Designing a minibinder for the carrier domain of PksJ

Target, the carrier domain of polyketide synthase PksJ from Bacillus subtilis: RVREEIQKHLLTCLTEELHVSHDWVEPNANIQSLGVNSIKMMKLIRSIEKNYHIKLTAREIHQYPTIERLASYLSEHE

Starting design, an 85-residue minibinder: SLREVLREFEDELIDRLEKAKNPEEILKVFKETFEEMLKKIKDFSEEEKEEIREEFLYLFAFAFDDEEVRKEKIEELLAFMKERQ

In silico complex, binder last:
């Protein structure tokens, strides 16, 4: 999948979980600083695995902690 | 499998964390869930057990906004996990 499409989809998931508009969420912002807690993190991981058929862990989110970096990771491992 | 066990224990975490209202309750949820998980993974390799412990700690770290609270609670959970090795 194109990295830009994955990035847009991640923003949509975050706004659904965080209740923030797309206009306020920057791709280079740290995901945890956006208010993603353990519950929201586990739900985000599940959504990603379901939609992209890949395996994802909280360790990987820690290593790629921005929407931009996470989308790049997912595009390379789909 | 390792991943299937991780996902089952994470489901339990989600259900219980929705009810937790403070850092001590969050820590309690993680401690209790970890003990239940240890029973299910008793026959796993030490490498697999370490992977599970690391994932558990990464998830736990996301539970806290305040850096000082996060550091304090991580130290408490690590001590608990060490007693259970």
């Amino acid at each position: 999948r194109v990295r830009e499409e994955i990035q847009k989809h991640l923003l949509t998931c975050l706004t659904e979980e965080l209740h923030v508009s797309h206009d306020w969420v920057e791709p280079n912002a740290n995901i945890q600083s956006l208010g993603v807690n353990s519950i929201k993190m586990m739900k985000l991981i599940r959504s990603i695995e379901k939609n992209y058929h890949i395996k994802l862990t909280a360790r990987e989110i820690h290593q790629y902690p921005t929407i931009e970096r996470l989308a790049s990771y997912l595009s390379e491992h789909e | 499998s390792l991943r299937e066990v991780l996902r089952e224990f994470e489901d339990e975490l989600i259900d219980r964390l929705e009810k937790a209202k403070n850092p001590e309750e969050i820590l309690k949820v993680f401690k209790e869930t970890f003990e239940e998980m240890l029973k299910k993974i008793k026959d796993f390799s030490e490498e697999e057990k370490e992977e599970i412990r690391e994932e558990f700690l990464y998830l736990f770290a996301f539970a806290f906004d305040d850096e000082e609270v996060r550091k304090e609670k991580i130290e408490e959970l690590l001590a608990f996990m060490k007693e259970r090795q």

The site is mostly helical. The target offers a hydrophobic patch of Ile39, Met41, Met42 and Ala58, flanked by polar Gln32, Ser38 and His62 and by charged Lys43, Arg46, Glu49, Lys55 and Arg59. The binder lays its first and third helices across this surface. All structures here are modeled, and every binding outcome is a prediction, not a measurement. Each variant is made from the incumbent, the best design so far, and judged against it.

Variant 1. Changing leucine 13 to lysine in the binder's first helix reduces predicted binding. Leu13 rests against target Met42, and with lysine the binder has no reliable placement. A charge is probably unwelcome beside that nonpolar side chain. The starting design remains the incumbent.

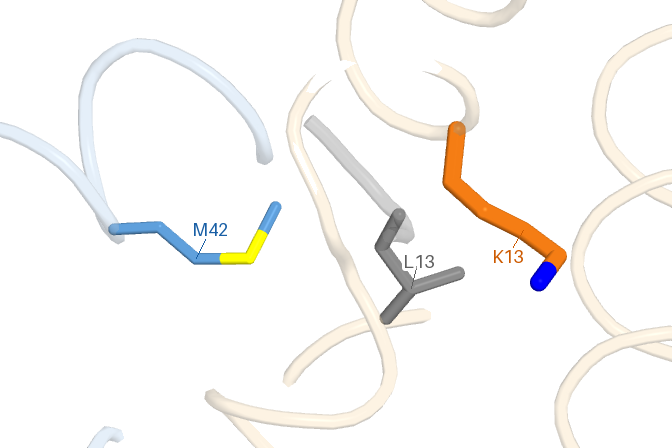
Leucine 13 to lysine beside target Met42, overlaid on the earlier pose, with the old side chain gray, the new one orange and the target blue. In every panel, a dashed line is a polar contact in that particular model; some don't hold up in repeat predictions, and the text doesn't count them.

Variant 2. Arginine 7 to tyrosine in the first helix, paired with leucine 59 to isoleucine in the third, is predicted to destabilize the complex. In the incumbent, Arg7 forms a salt bridge with target Glu49, while Leu59 lies against target Met42 and Ala58. The variant's pose is uncertain, and neither replacement can be blamed separately. The pair is set aside.

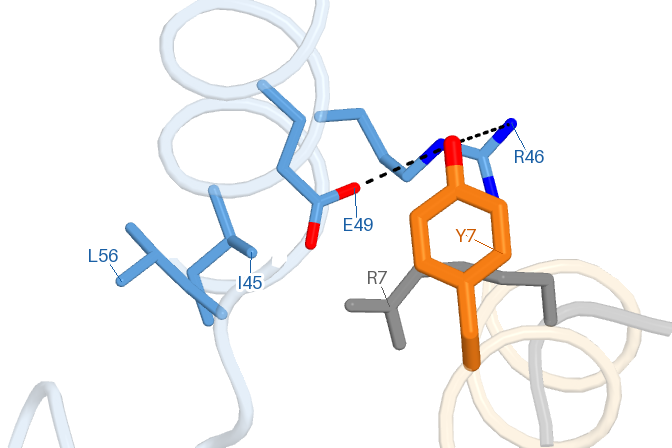
Arginine 7 to tyrosine, with target Ile45, Arg46, Glu49 and Leu56.

Variant 3. With arginine 7 to asparagine alone, predicted binding is reduced. Asparagine removes a positive charge from beside target Arg46, but it also gives up the salt bridge to target Glu49, and no convincing pose emerges. Leaving that glutamate short of a partner may cost more than easing the repulsion gains. The incumbent stands.

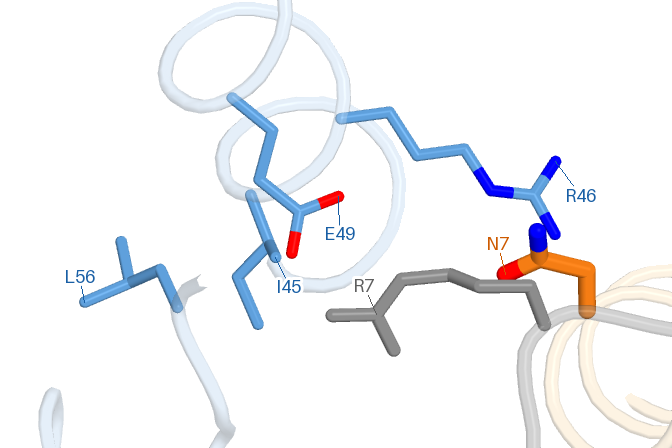
Arginine 7 to asparagine, with target Ile45, Arg46, Glu49 and Leu56.

Variant 4. Leucine 38 to glutamine, in the binder's second helix, leaves predicted binding essentially unchanged. Neither side chain makes a lasting contact with the target, which plausibly explains the indifference. The replacement is not kept.

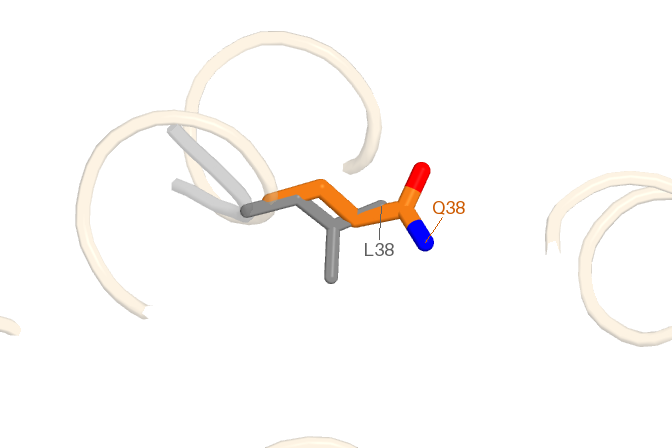
Leucine 38 to glutamine, with no target residue near enough to show.

Variant 5. Switching isoleucine 14 to asparagine in the first helix is predicted to destabilize the complex. Ile14 nestles against target Met42 and Lys43, whereas the variant cannot be placed with confidence. A small amide is probably a poor match for methionine and the hydrocarbon stem of lysine, so Ile14 stays.

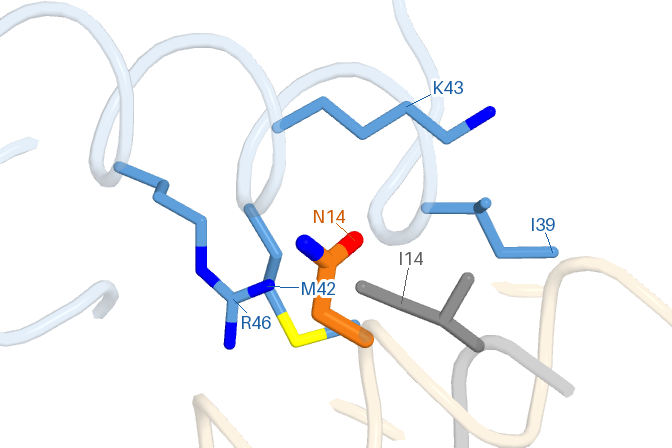
Isoleucine 14 to asparagine, among target Ile39, Met42, Lys43 and Arg46.

Variant 6. Leucine 6 to arginine and arginine 7 to tyrosine, neighbors in the first helix, together improve predicted binding. Leu6 has no steady partner on the target, but Arg6 forms a salt bridge with target Glu49 and a hydrogen bond to the backbone of target Leu56. Tyr7 keeps the backbone hydrogen bond to target Arg46, packs against that residue and hydrogen-bonds to Glu49. Target Lys55 trades its contact with binder Arg3 for a salt bridge with binder Glu51. Moving the arginine seems to preserve the charge pairing while relieving repulsion near Arg46, though the two contributions are not separated. Both replacements enter the incumbent.

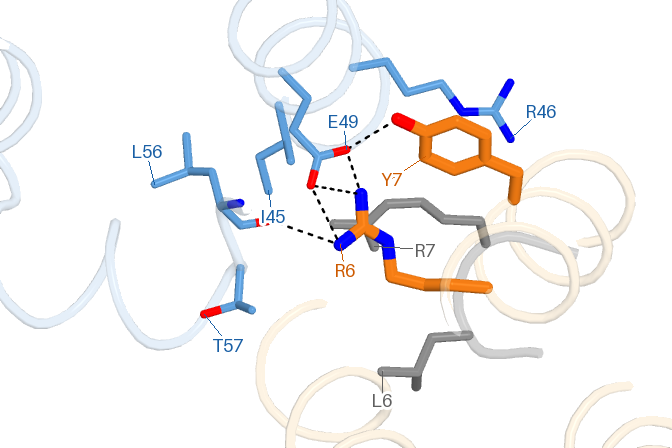
Leucine 6 to arginine and arginine 7 to tyrosine, with target Arg46, Glu49 and Leu56.

Variant 7. Leucine 59 to isoleucine, now on its own, is predicted to stabilize the complex. The backbone hydrogen bond to target Ser38 persists, and the side chain exchanges target Ala58 for Met41 while staying on Met42. Binder Tyr58 gains a backbone hydrogen bond to target His62, and binder Phe62 reaches target Val36 and Asn37. The different branching may seat the third helix more snugly. Ile59 is carried forward. Both replacements from variant 2 are now in place, which suggests that their value depends on Arg6.

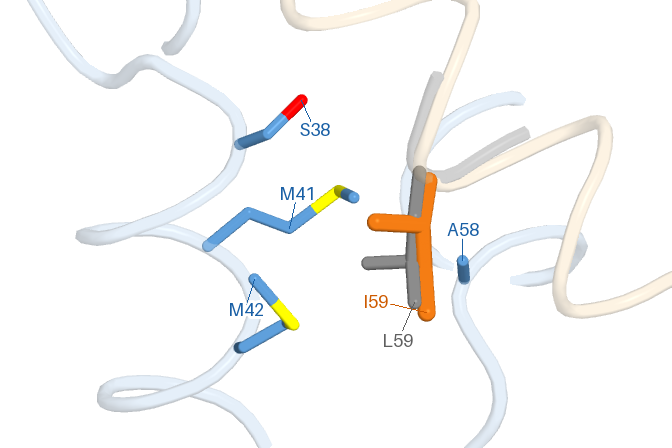
Leucine 59 to isoleucine, with target Ser38, Met41, Met42 and Ala58.

Variant 8. After changing phenylalanine 62 to tyrosine and alanine 63 to glycine, at the end of the third helix, predicted binding is about the same. Tyr62 holds on to target Gln32, Asn37 and Met41 but lets go of Val36, Ile61 and His62. Gly63 preserves the backbone hydrogen bond to target Ser38. New packing between binder Ile59 and that serine may offset the losses, which include backbone hydrogen bonds to target Gln32 and His62. Neither replacement is adopted.

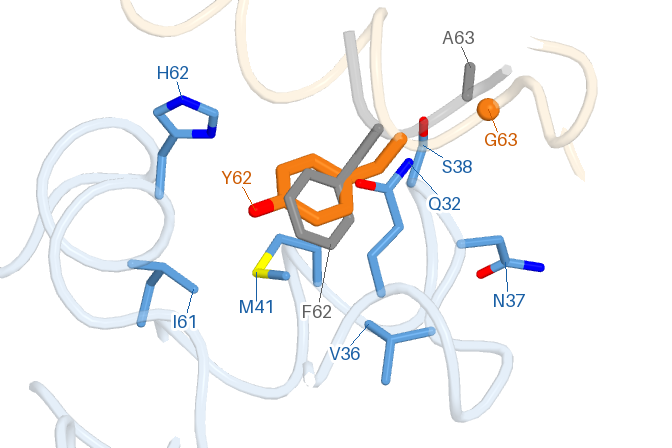
Phenylalanine 62 to tyrosine and alanine 63 to glycine, near target Gln32, Asn37, Ser38 and Met41.

Variant 9. Glutamate 10 to glutamine and glutamate 18 to lysine, both in the first helix, improve predicted binding. Gln10 still lies on target Met42 but lacks the glutamate's salt bridge to target Arg46, and binder position 18 only grazes target Ile39 before and after. These contacts do not explain the gain, and neither replacement can claim it alone. The pair joins the incumbent.

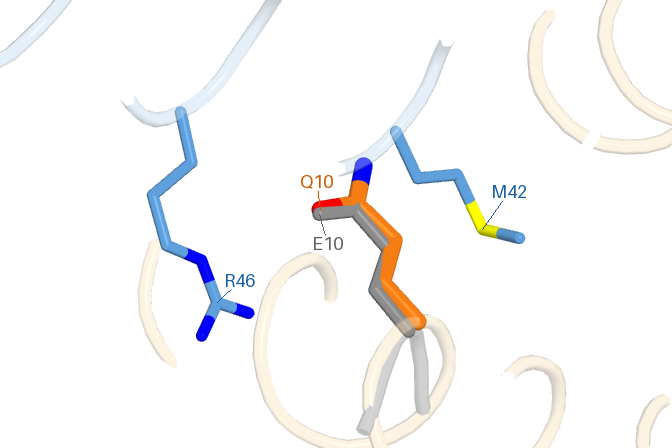
Glutamate 10 to glutamine, with target Met42 and Arg46.

Variant 10. Alanine 63 to glycine by itself sharply reduces predicted binding. Ala63 makes a backbone hydrogen bond to target Ser38, and the glycine variant has no dependable pose. Glycine can loosen a helix end, but it is tolerated in variant 8, so any such cost must depend on the binder's residues at 62, 10 or 18. Alanine is retained.

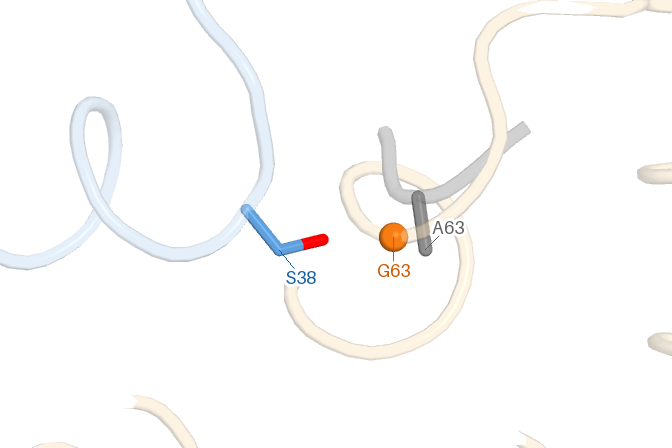
Alanine 63 to glycine beside target Ser38, overlaid on the earlier pose.

Variant 11. Taken singly, phenylalanine 62 to tyrosine makes no appreciable difference to predicted binding. The ring keeps target Gln32, Asn37 and Met41 and picks up Ile31, while leaving Val36, Ser38, Ile61 and His62. Binder Tyr58 loses its backbone hydrogen bond to target His62, but binder Glu54 and Ile59 add packing against target Arg59 and Ser38, respectively. It looks like an even trade between two aromatic rings, and the incumbent keeps Phe62.

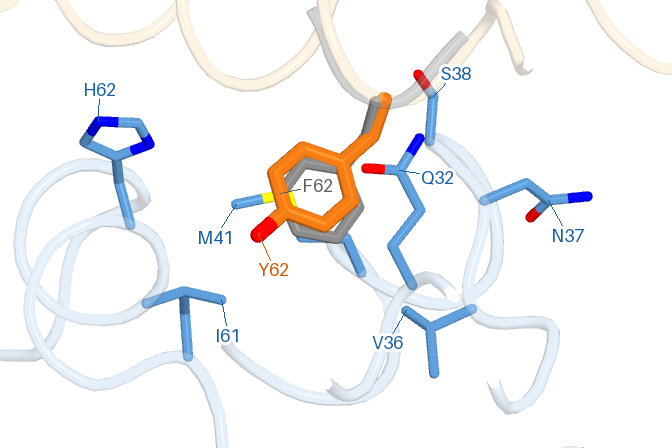
Phenylalanine 62 to tyrosine, with target Gln32, Val36, Asn37, Met41 and His62.

Variant 12. Arginine 6 to aspartate is predicted to destabilize the complex severely. The links from Arg6 to target Glu49 and Leu56 disappear, and Asp6 finds no stable partner. The binder shifts, separating its Ile14, Glu51 and Ile59 from target Lys43, Lys55 and Met41, respectively. A short acidic side chain presumably lacks both the reach and the charge to hold Glu49. Arg6 remains.

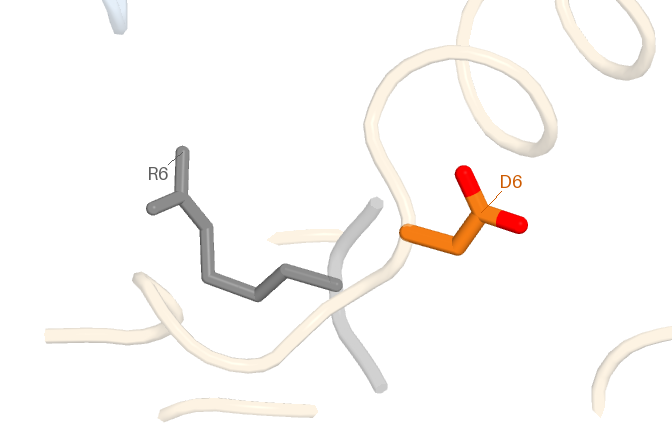
Arginine 6 to aspartate, with the old binder overlaid on the new pose and no target residue near enough to show.

Variant 13. With isoleucine 59 to methionine and phenylalanine 62 to asparagine, predicted binding is greatly reduced. In the incumbent, Ile59 covers target Met41 and Met42, and Phe62 fits among target residues including Val36, Met41 and Ile61. The variant yields no trustworthy pose. Loss of the large ring is a plausible cause, but the flexible methionine could contribute too. Both are discarded.

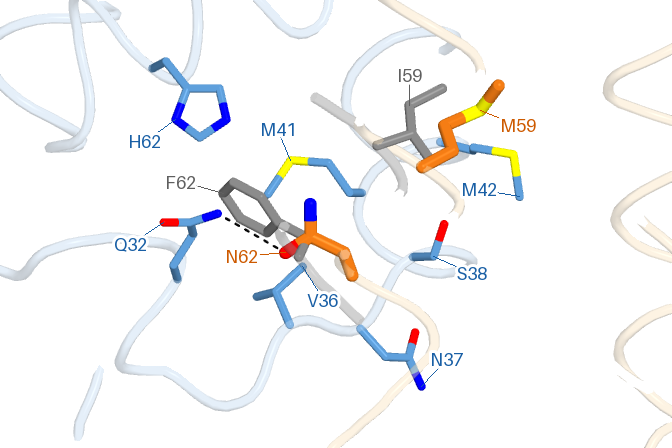
Isoleucine 59 to methionine and phenylalanine 62 to asparagine, near target Gln32, Val36, Met41 and Met42.

Variant 14. Leucine 17 to phenylalanine, in the first helix, is predicted to destabilize the complex strongly. Leu17 leans on target Ile39, and with phenylalanine the binder's position becomes uncertain. Since both residues are hydrophobic, the likely difficulty is the ring's bulk or shape. Leucine stays.

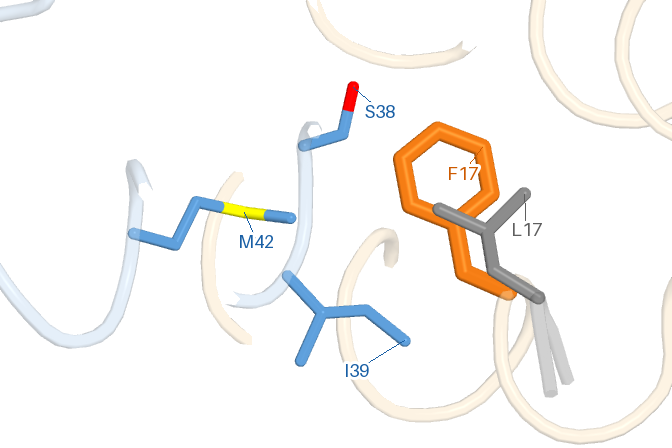
Leucine 17 to phenylalanine, with target Ser38, Ile39 and Met42.

Variant 15. Combining glutamate 55 to arginine with phenylalanine 62 to isoleucine, both in the third helix, greatly reduces predicted binding. Glu55 sits against target Thr57 and Ala58 and hydrogen-bonds to the latter's backbone. An arginine side chain cannot accept such a bond, and isoleucine probably covers less of the target than the Phe62 ring. Either could matter, and there is no reliable pose to examine. The incumbent is unaltered.

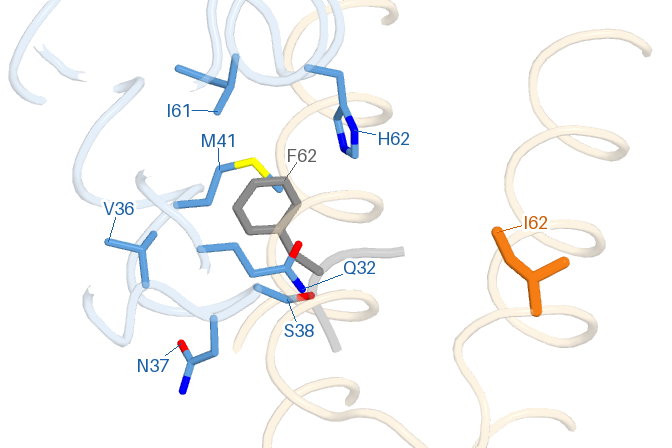
Phenylalanine 62 to isoleucine, overlaid on the earlier pose, with target Gln32, Val36, Met41 and Ile61.

Variant 16. Phenylalanine 60 to leucine, in the third helix, improves predicted binding. Both side chains merely brush target Ser38, so direct contacts offer no explanation. The smaller residue might let the binder's own helices settle differently, but that is conjecture. This variant becomes the incumbent.

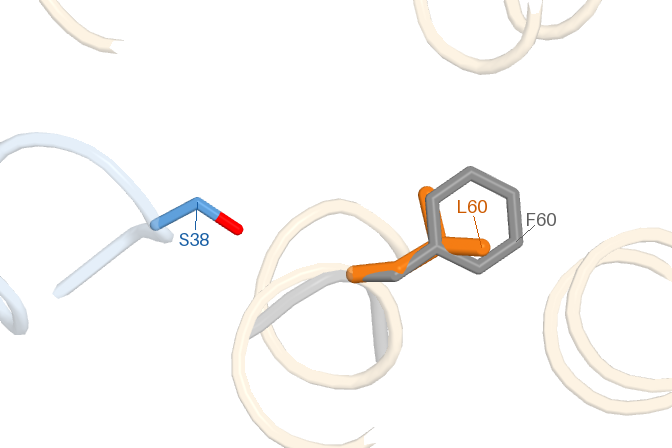
Phenylalanine 60 to leucine, near target Ser38.

Variant 17. Tyrosine 7 to phenylalanine, together with aspartate 65 to glutamate in the loop after the third helix, is predicted to destabilize the complex markedly. Phe7 maintains the contacts with target Arg46 and touches Glu49, but has no hydroxyl to hydrogen-bond with it. Asp65 skims target Gln32, whereas Glu65 makes no persistent contact. Binder Tyr58 also parts from target His62, and binder Phe62 loses its backbone hydrogen bond to Gln32. The missing hydroxyl, a disturbed loop or both may be responsible. Neither replacement is kept.

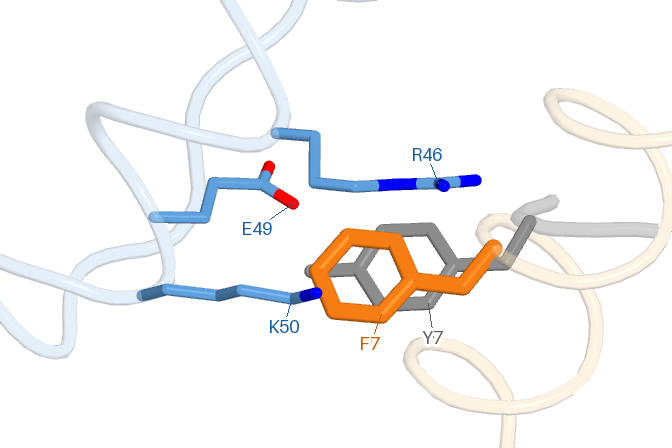
Tyrosine 7 to phenylalanine, with target Arg46, Glu49 and Lys50.

The best design overall is variant 16: SLREVRYEFQDELIDRLKKAKNPEEILKVFKETFEEMLKKIKDFSEEEKEEIREEFLYILAFAFDDEEVRKEKIEELLAFMKERQ

It differs from the start by Arg6, Tyr7, Gln10, Lys18, Ile59 and Leu60. Its predicted binding is greatly improved, and its interface is modeled with confidence.

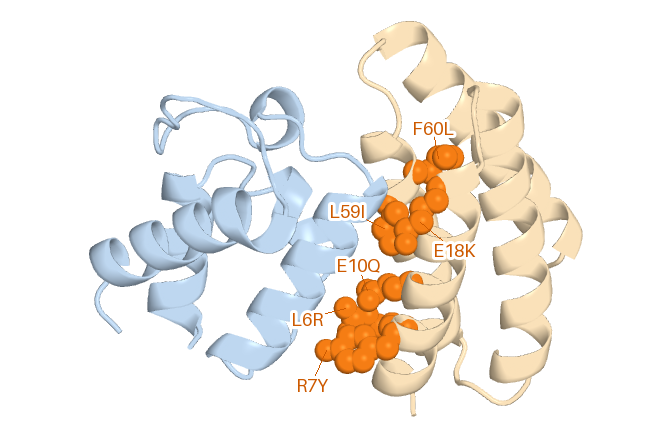
The final complex, with the target pale blue, the binder pale orange and side chains that differ from the start as orange spheres.

Against this target, the predictions favor an aliphatic center: binder Leu13, Ile14 and Leu17 over target Ile39 and Met42, and binder Ile59 over target Met41 and Met42. Beside it they favor an aromatic ring at binder position 62, where phenylalanine and tyrosine fare about equally, and alanine at 63 against target Ser38.

At the rim, they favor a long positive side chain at binder position 6 and a ring that can donate a hydrogen bond at 7, with Arg6 and Tyr7 both engaging target Glu49. Binder Glu55 bonds to the backbone of target Ala58, and binder Tyr58 covers target Arg59 and His62. Binder Asp11, Glu51 and Glu54 pair with target Arg46, Lys55 and Arg59, although these three acids are never varied. Gln10 with Lys18, and Leu60, are favored for reasons the contacts leave open.

The predictions argue against a charge or amide in place of the central aliphatic residues, a bulky ring at binder position 17, an acid at 6 and glycine as a lone change at 63. Nonaromatic residues at 62, arginine at 55 and phenylalanine at 7 are also suspect, though each appears only alongside another replacement. Context matters too: Tyr7 and Ile59 together are favored when Arg6 is present, and disfavored without it.